# Shaping a nanobody against a DUF4258 protein

The target is a DUF4258 domain-containing protein from Hyphomicrobiales.

Target sequence: MLKPVVYTDHANTVLLDRGLNPASVERVLREPQWIEPDRIDPAVVRYFGAVPERDGRYLRVAAVETPVNFRIASVFLDRRARPK

Starting nanobody, numbered sequentially along the chain: QVQLVESGGGLVQAGDSLRLSCAASGRTEGIILMGWFRQALGKEREFVAVIRVLVGTTYYTDSVKGRFTISRDNAKNTVYLQMNSLKPEDTAVYYCARLSPNVRLDRFSPEDVDYWGQGTQVTVSS

A model of the two together, with the target as the first chain:
């Protein structure tokens, strides 16, 4: 059973502004290439994955994973992100 | 700080099964990745299996795929490694590991581990 993904109003605004669909966010959450802790909020993890339709940029999805869902804090297309 | 205690190791014959357990205690909130590494005599510690404890996604080294299954019981803060069809080359000390939340998910190395257990010996005779 797949955990539901809950978007904030801010995350929804970013998705619309950048032309990103929720399927890309959900793919990165389920099959990230790497993760790292958020610098500010210890409950937040940053999930990274390539977005082939955006010319090799990496999507950074910051989210809190709870036992019942993912709560999206932010979404960012990060040209500078690189695999470790 | 997190404490990891392994159990379930032993001496078995090729083809046998064993189940390893790892109980986590201490500050276990926020654990994202747990897994198993092993070290055979004269070799470096190598990745065996990792699980994302809340999502349940699993990762395995190629030589154990189809034979080993990692699982978790979040209520007990425990992960398990079910080892079936054991081979002499599986002989090693098996270490439970809590991995850093700063990690690649397409390969795992000992440098990714924040906390190690003490290890449990698994010996598979032919």
């Amino acid at each position: 059973m797949l955990k539901p993904v809950v978007y904030t109003d801010h995350a929804n605004t970013v998705l619309l502004d950048r032309g990103l669909n929720p399927a890309s966010v959900e793919r990165v959450l389920r099959e990230p290439q790497w993760i790292e802790p958020d610098r500010i909020d210890p409950a937040v993890v940053r999930y990274f994955g390539a977005v082939p339709e955006r010319d090799g940029r990496y999507l950074r999805v910051a989210a809190v994973e709870t036992p019942v869902n993912f709560r999206i804090a932010s979404v960012f297309l990060d040209r500078r992100a690189r695999p470790k | 700080q997190v404490q990891l205690v392994e159990s379930g190791g032993g001496l078995v014959q090729a083809g046998d099964s064993l189940r390893l357990s790892c109980a986590a205690s201490g500050r276990t909130e926020g654990i994202i990745l747990m897994g198993w590494f092993r070290q055979a005599l004269g070799k470096e510690r190598e990745f065996v299996a990792v699980i994302r404890v809340l999502v349940g996604t699993t990762y395995y080294t190629d030589s154990v795929k189809g034979r080993f299954t990692i699982s978790r019981d979040n209520a007990k803060n425990t992960v398990y490694l079910q080892m079936n069809s054991l081979k002499p080359e599986d002989t090693a000390v098996y270490y439970c590991a809590r991995l850093s939340p700063n990690v690649r998910l397409d390969r795992f190395s000992p440098e990714d581990v924040d906390y190690w257990g003490q290890g449990t010996q698994v010996t598979v005779s032919s």

All structures and binding outcomes here are computed predictions, and none has been checked by experiment.

## CDR3 and the target strand from Q33 to P37

The first design makes the change N102->P in the binder's CDR3 and is a better predicted binder than the starting sequence. The asparagine rests against target P37 and hydrogen-bonds to target K84. Proline gives up that bond but lies against both E36 and P37 of the target strand.

Its neighbours adjust too. Binder P101 gains contact with target I35 and E36, while binder V103 loses its packing against I35. Binder R104 trades a hydrogen bond to the backbone of target K84 for contact with target P83. Proline restricts backbone rotation, so it may hold the loop in a shape that suits the strand. This design becomes the parent sequence, on which new changes are made and against which they are judged.

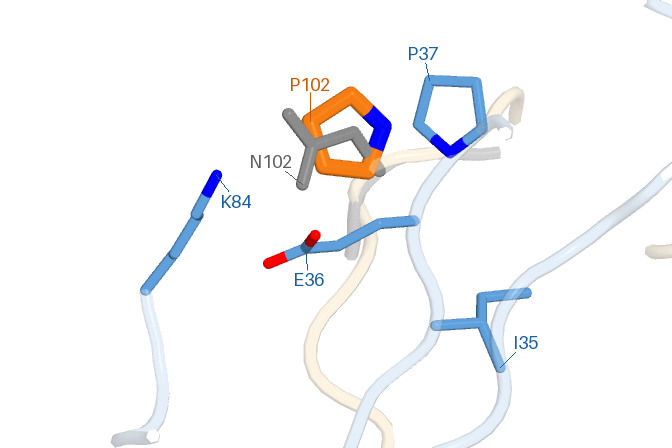
N102->P, with the old side chain in gray, the new one in orange, and target I35, E36, P37 and K84 in blue. Dashes in these pictures mark polar contacts in a single prediction; only those that persist from model to model count as bonds in the text.

Combining V55->A in CDR2 with P101->A and L105->P in CDR3 is predicted to be very harmful. In the parent, binder V55 touches target F70, and binder P101 covers target I35 to P37. Binder L105 leans on target P32 and forms a backbone hydrogen bond with target Q33. The new design cannot be placed reliably on the target. The alanines remove nonpolar surface, and proline lacks the amide hydrogen used in strand pairing, but these possible causes cannot be separated here.

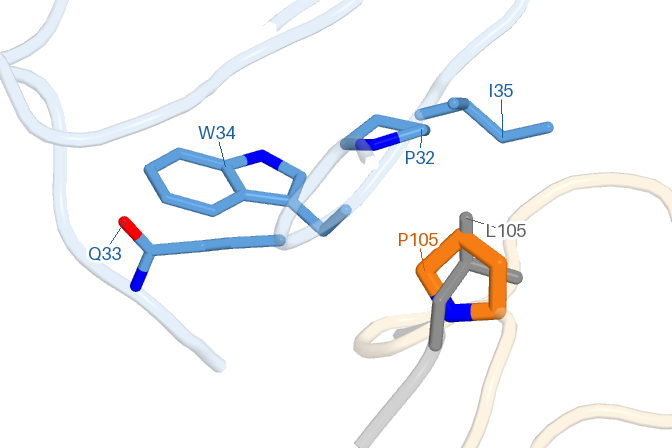
L105->P beside target P32, Q33, W34 and I35.

With L105->V alone, the design scores below the parent. Valine keeps the backbone bond to target Q33 and packs against that residue, but misses target P32. Binder R52 also loses P32, and binder P101 loses target P37. In exchange, binder T57 bonds to the backbone of target R30, and binder V103 packs against target I35. The shorter side chain probably lacks the reach this site needs.

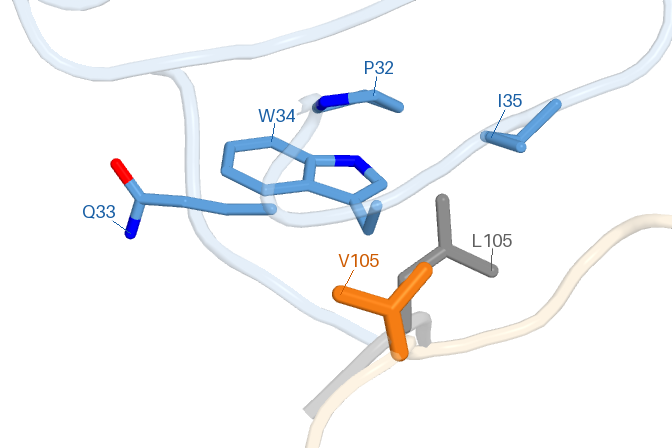
L105->V with target residues P32 through I35.

P102->D is predicted to diminish binding. The proline lies against target E36 and P37, whereas the aspartate design has no dependable pose. Freeing the backbone while putting a negative charge near target E36 is a plausible cause.

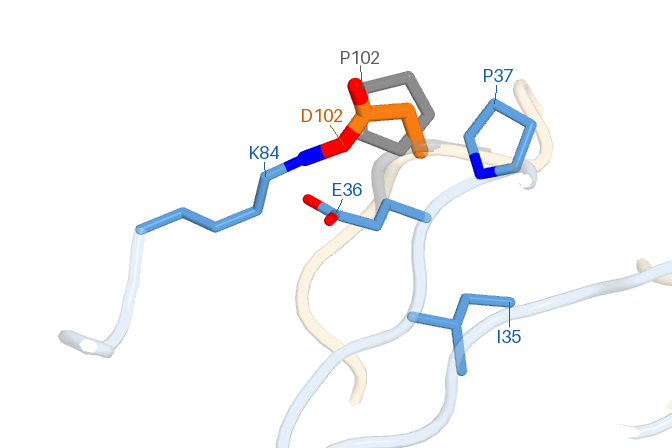
P102->D near target I35, E36, P37 and K84.

A design carrying L33->S in CDR1 with P101->I and R104->T in CDR3 is a much poorer predicted binder. In the parent, binder L33 only grazes target I35, binder P101 sits on the strand, and binder R104 lies against target W34, P83 and K84. Arginine offers a long packing surface as well as a charge, and threonine may be too short to replace it. With no trustworthy pose and several changes at once, the cause stays open.

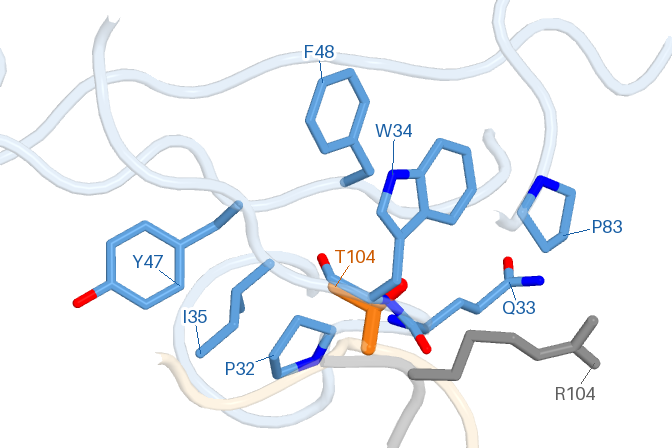
R104->T, laid onto the parent's pose, with target residues including Q33, W34, Y47 and P83.

## CDR2 position 54 and CDR3 positions 102 to 105

L54->F in CDR2 is predicted to be harmless, scoring about level with the parent. Leucine touches target E65, and the larger ring extends to target T66 and P67 as well. Elsewhere, binder R104 loses target P83. A broader local contact does not necessarily improve the whole interface, and the parent keeps its leucine.

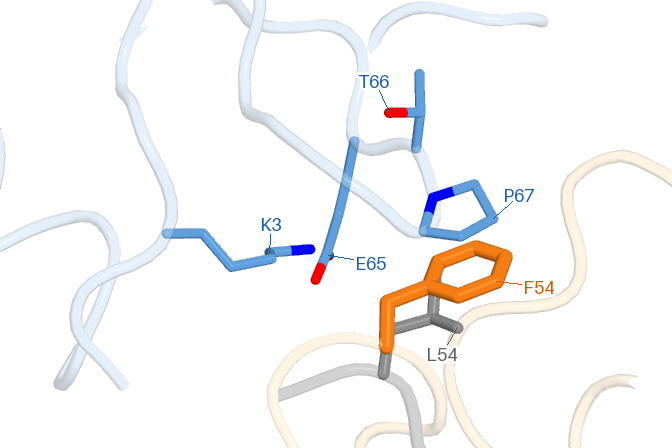
L54->F among target K3, E65, T66 and P67.

P102->M is predicted to destabilize the complex greatly. No reliable arrangement emerges to show what replaces proline's contact with target E36 and P37. Methionine is nonpolar but flexible, which suggests that hydrophobic character alone cannot stand in for the ring in this loop.

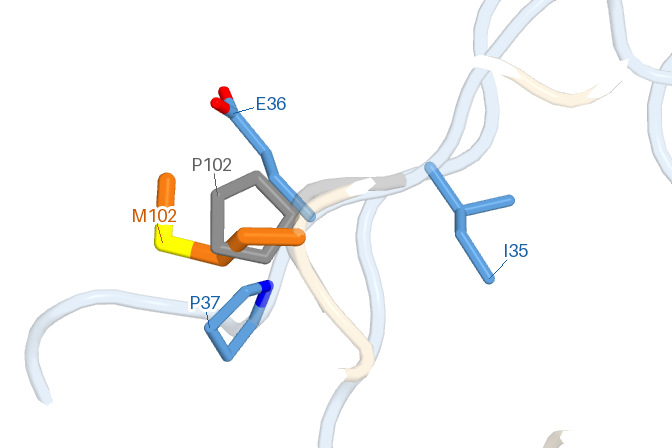
P102->M next to target I35, E36 and P37.

The L105->Q design scores far below the parent. Leucine supplies nonpolar contact with target P32 beside its backbone bond to target Q33. Glutamine could in principle make the same bond, yet the design finds no convincing pose. Its polar amide is probably a poor partner for the hydrocarbon ring of target P32.

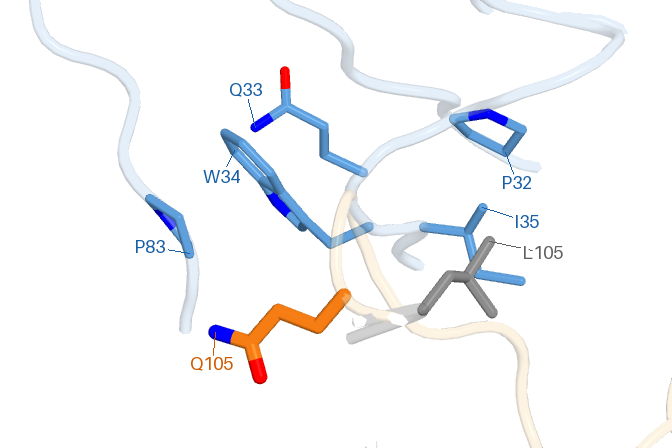
L105->Q, laid onto the parent's pose, with target P32 through I35 and P83.

Back in CDR2, L54->Q is predicted to be harmful. Glutamine retains the contact with target E65 and adds a hydrogen bond to target K3. In CDR3, binder L105 gains packing against target Q33, while binder P101 loses target P37. Since leucine and phenylalanine both fare better, position 54 seems to prefer a nonpolar group. A new hydrogen bond may bring little when both partners must give up bonds to water to form it.

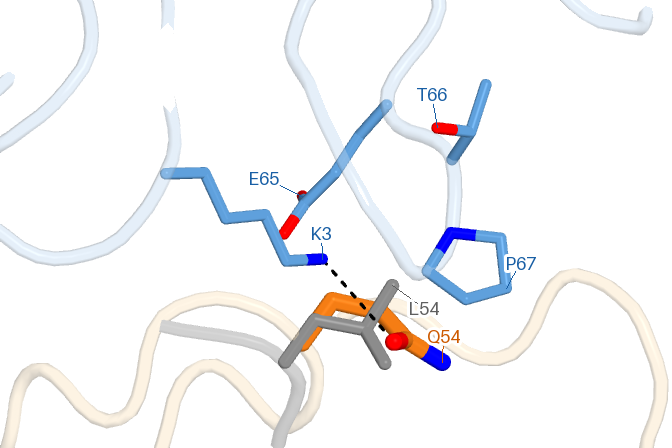
L54->Q among target K3, E65, T66 and P67.

V103->G is predicted to diminish binding sharply. The valine's backbone hydrogen-bonds to that of target I35, and with glycine the binder's placement becomes uncertain. Even a backbone contact can depend on the side chain: branched valine favors an extended conformation, whereas glycine allows many others. Losing that preference may undermine the pairing.

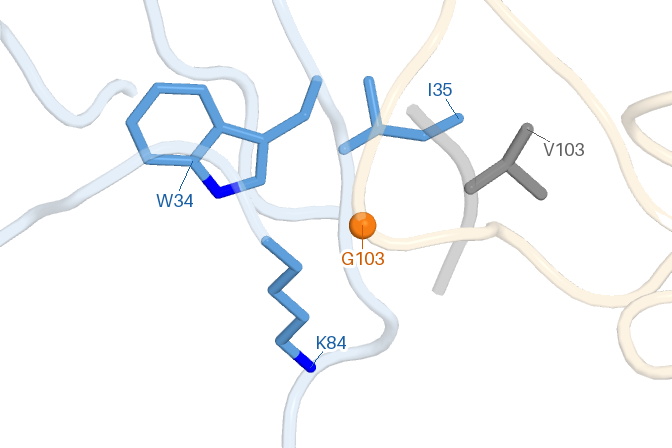
V103->G near target W34, I35 and K84.

L105->F is predicted to boost binding. Phenylalanine preserves the backbone bond to target Q33 and widens the packing from target P32 alone to P32, Q33, W34 and I35. Binder V103 also packs against I35 again, although binder R52 loses target P32. Together with the valine and glutamine results, this suggests that the start of the strand suits a large nonpolar side chain. The parent sequence now carries N102->P and L105->F.

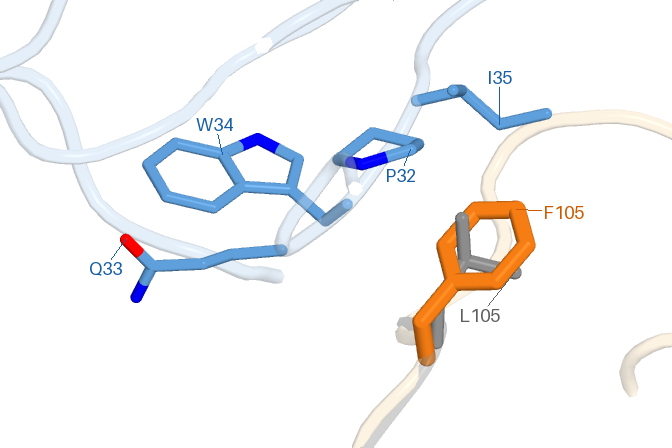
L105->F against target P32, Q33, W34 and I35.

## CDR1 and CDR2 beside the strand contact

The combination of L33->I, V55->I and Y59->R is predicted to stabilize the complex. Binder position 33 only brushes target I35 with either side chain. At position 55, isoleucine keeps valine's contact with target F70 and reaches target K3, though the backbone bond to target E65 disappears. Binder Y59 has marginal contact with target R30 and P32, and its replacement has no lasting partner. Elsewhere, binder F105 loses target W34.

The added reach at position 55 is a tempting explanation, but no design tests that change alone. All three changes pass into the parent sequence.

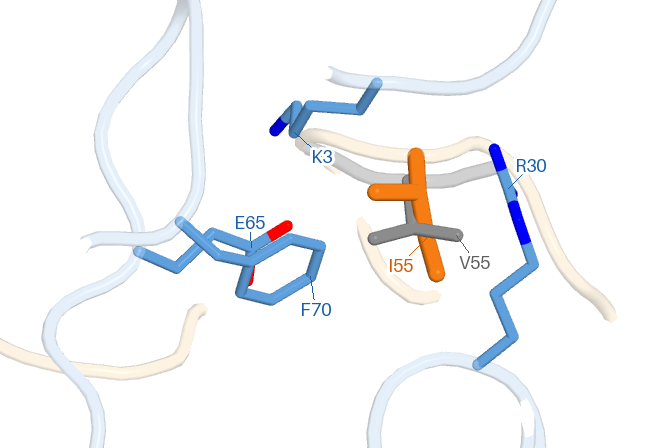
V55->I with target K3, R30, E65 and F70.

## The ring side chains of CDR3

On this parent, P102->R gives a far poorer predicted binder. Proline here rests on target P37, and the arginine design has no well-defined pose. A positive charge might be expected to suit nearby target E36, but as a single change it apparently cannot make up for the lost ring.

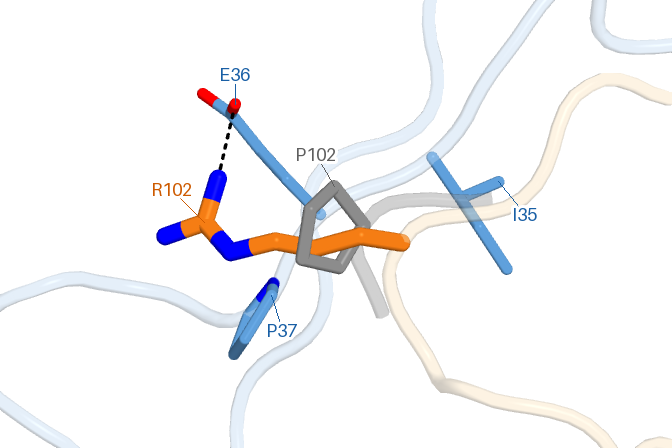
P102->R beside target I35, E36 and P37.

F105->L, which restores the starting residue, is predicted to be very harmful. Leucine keeps the backbone bond to target Q33 and touches target P32 and I35, but lacks the ring's packing against Q33. Binder P102 gains target E36, while binder L54, I55 and P101 lose target P67, K3 and V45, respectively. These scattered losses suggest that phenylalanine helps to seat CDR2 as well as CDR3.

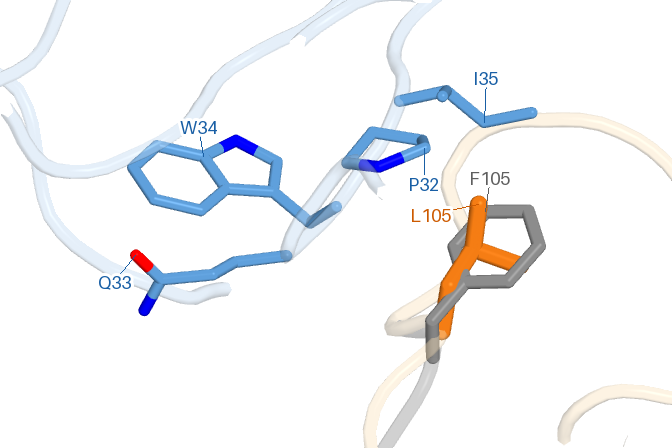
F105->L alongside target P32 through I35.

With P101->A, the design falls far below the parent. The proline spans target I35, E36, P37 and V45, and the alanine design cannot be positioned with confidence. Alanine offers less surface and less backbone restraint, and either loss could matter. This change may also have contributed to the result when it accompanied V55->A and L105->P.

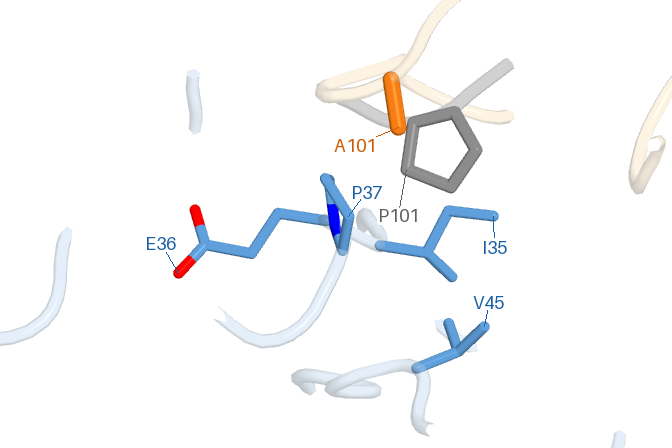
P101->A with target I35, E36, P37 and V45.

## Charged target residues facing CDR2 and CDR3

I55->E is predicted to destabilize the complex severely. Isoleucine's packing against target K3 and F70 is lost. Glutamate forms a salt bridge with target R30 and a backbone hydrogen bond to target E65, but also brings its charge close to that of E65. Farther away, binder I31 loses target I35 and Y47, and binder P102 loses target P37. Repulsion and lost packing probably outweigh the salt bridge, so a new charge should be weighed against all its neighbours.

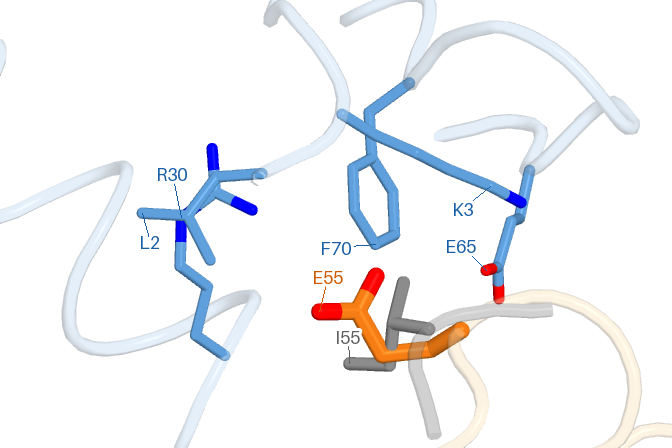
I55->E surrounded by target L2, K3, R30, E65 and F70.

Together, T57->R, P101->L and P102->R are predicted to be harmless, leaving the design roughly even with the parent. Binder T57 scarcely meets target R30, whereas arginine packs against target E31 and forms a salt bridge with it, though close to the like charge of R30. Leucine at 101 replaces proline's broad packing with a backbone hydrogen bond to target E36. Arginine at 102 keeps target P37 and adds packing and a salt bridge with E36. Binder F105 regains target W34, and binder I31 loses target I35.

P102->R is thus tolerated in this company despite its large predicted cost alone. Perhaps replacing both prolines lets the loop meet the strand differently, although the role of T57->R cannot be separated out. The parent sequence stays as it is.

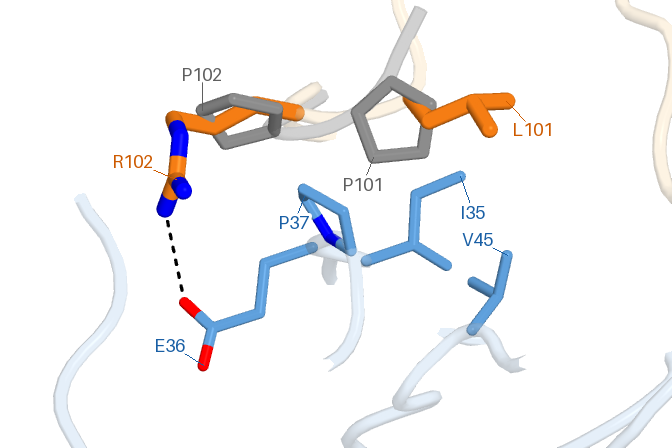
P101->L and P102->R beside target I35, E36, P37 and V45.

A design with L54->H, I55->D and F105->L is a much poorer predicted binder. In the parent, binder L54 contacts target E65 and P67, binder I55 contacts target K3 and F70, and binder F105 covers target P32, Q33 and I35. No credible pose is available for comparison. The result agrees with the cost of F105->L alone and of an acidic residue at 55, while the histidine's share is unknown.

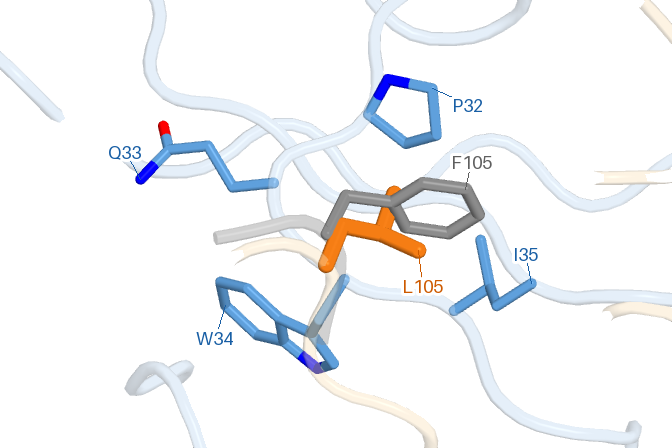
F105->L near target P32, Q33, W34 and I35.

## The interface as a whole

The best design overall carries L33->I, V55->I, Y59->R, N102->P and L105->F. It is a far better predicted binder than the starting nanobody, and its interface is modelled with moderate confidence.

Its sequence is: QVQLVESGGGLVQAGDSLRLSCAASGRTEGIIIMGWFRQALGKEREFVAVIRVLIGTTRYTDSVKGRFTISRDNAKNTVYLQMNSLKPEDTAVYYCARLSPPVRFDRFSPEDVDYWGQGTQVTVSS

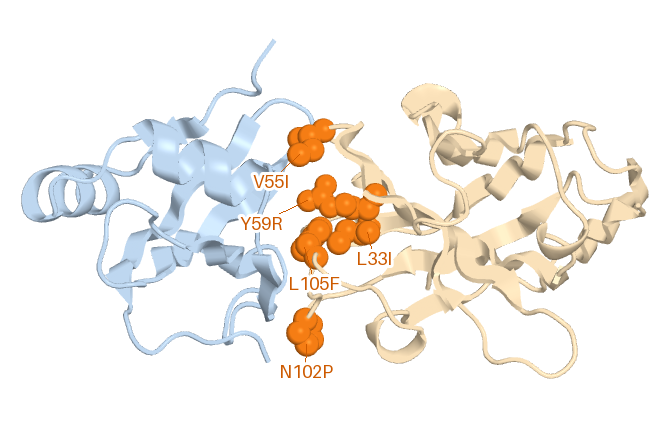
The whole final complex, with the target in pale blue, the binder in pale orange, and side chains that differ from the start as orange spheres.

The predictions favor a CDR3 that pairs with the target strand, through backbone hydrogen bonds from binder V103 to target I35 and from binder F105 to target Q33. Position 105 does best with a large aromatic side chain, and position 103 with valine rather than glycine. Prolines at 101 and 102 suit the surface around target P37, although leucine and arginine there score similarly when accompanied by T57->R. The long side chain of binder R104 extends the contact to target P83 and K84.

In CDR2, the predictions favor nonpolar residues: leucine or phenylalanine at 54, near target E65 and P67, and a branched aliphatic side chain such as isoleucine at 55, against target K3 and F70. Binder R52 bonds to the backbone of target L29 and R30 and forms a salt bridge with target E65. In CDR1, binder I31 covers target I35, V45 and Y47. Neither R52 nor I31 is varied, so their value is inferred from contacts alone.

The changes to avoid, by these predictions, are a smaller or polar residue at 105, glycine at 103, glutamine at 54, an acidic residue at 55, and replacement of either proline at 101 or 102 on its own.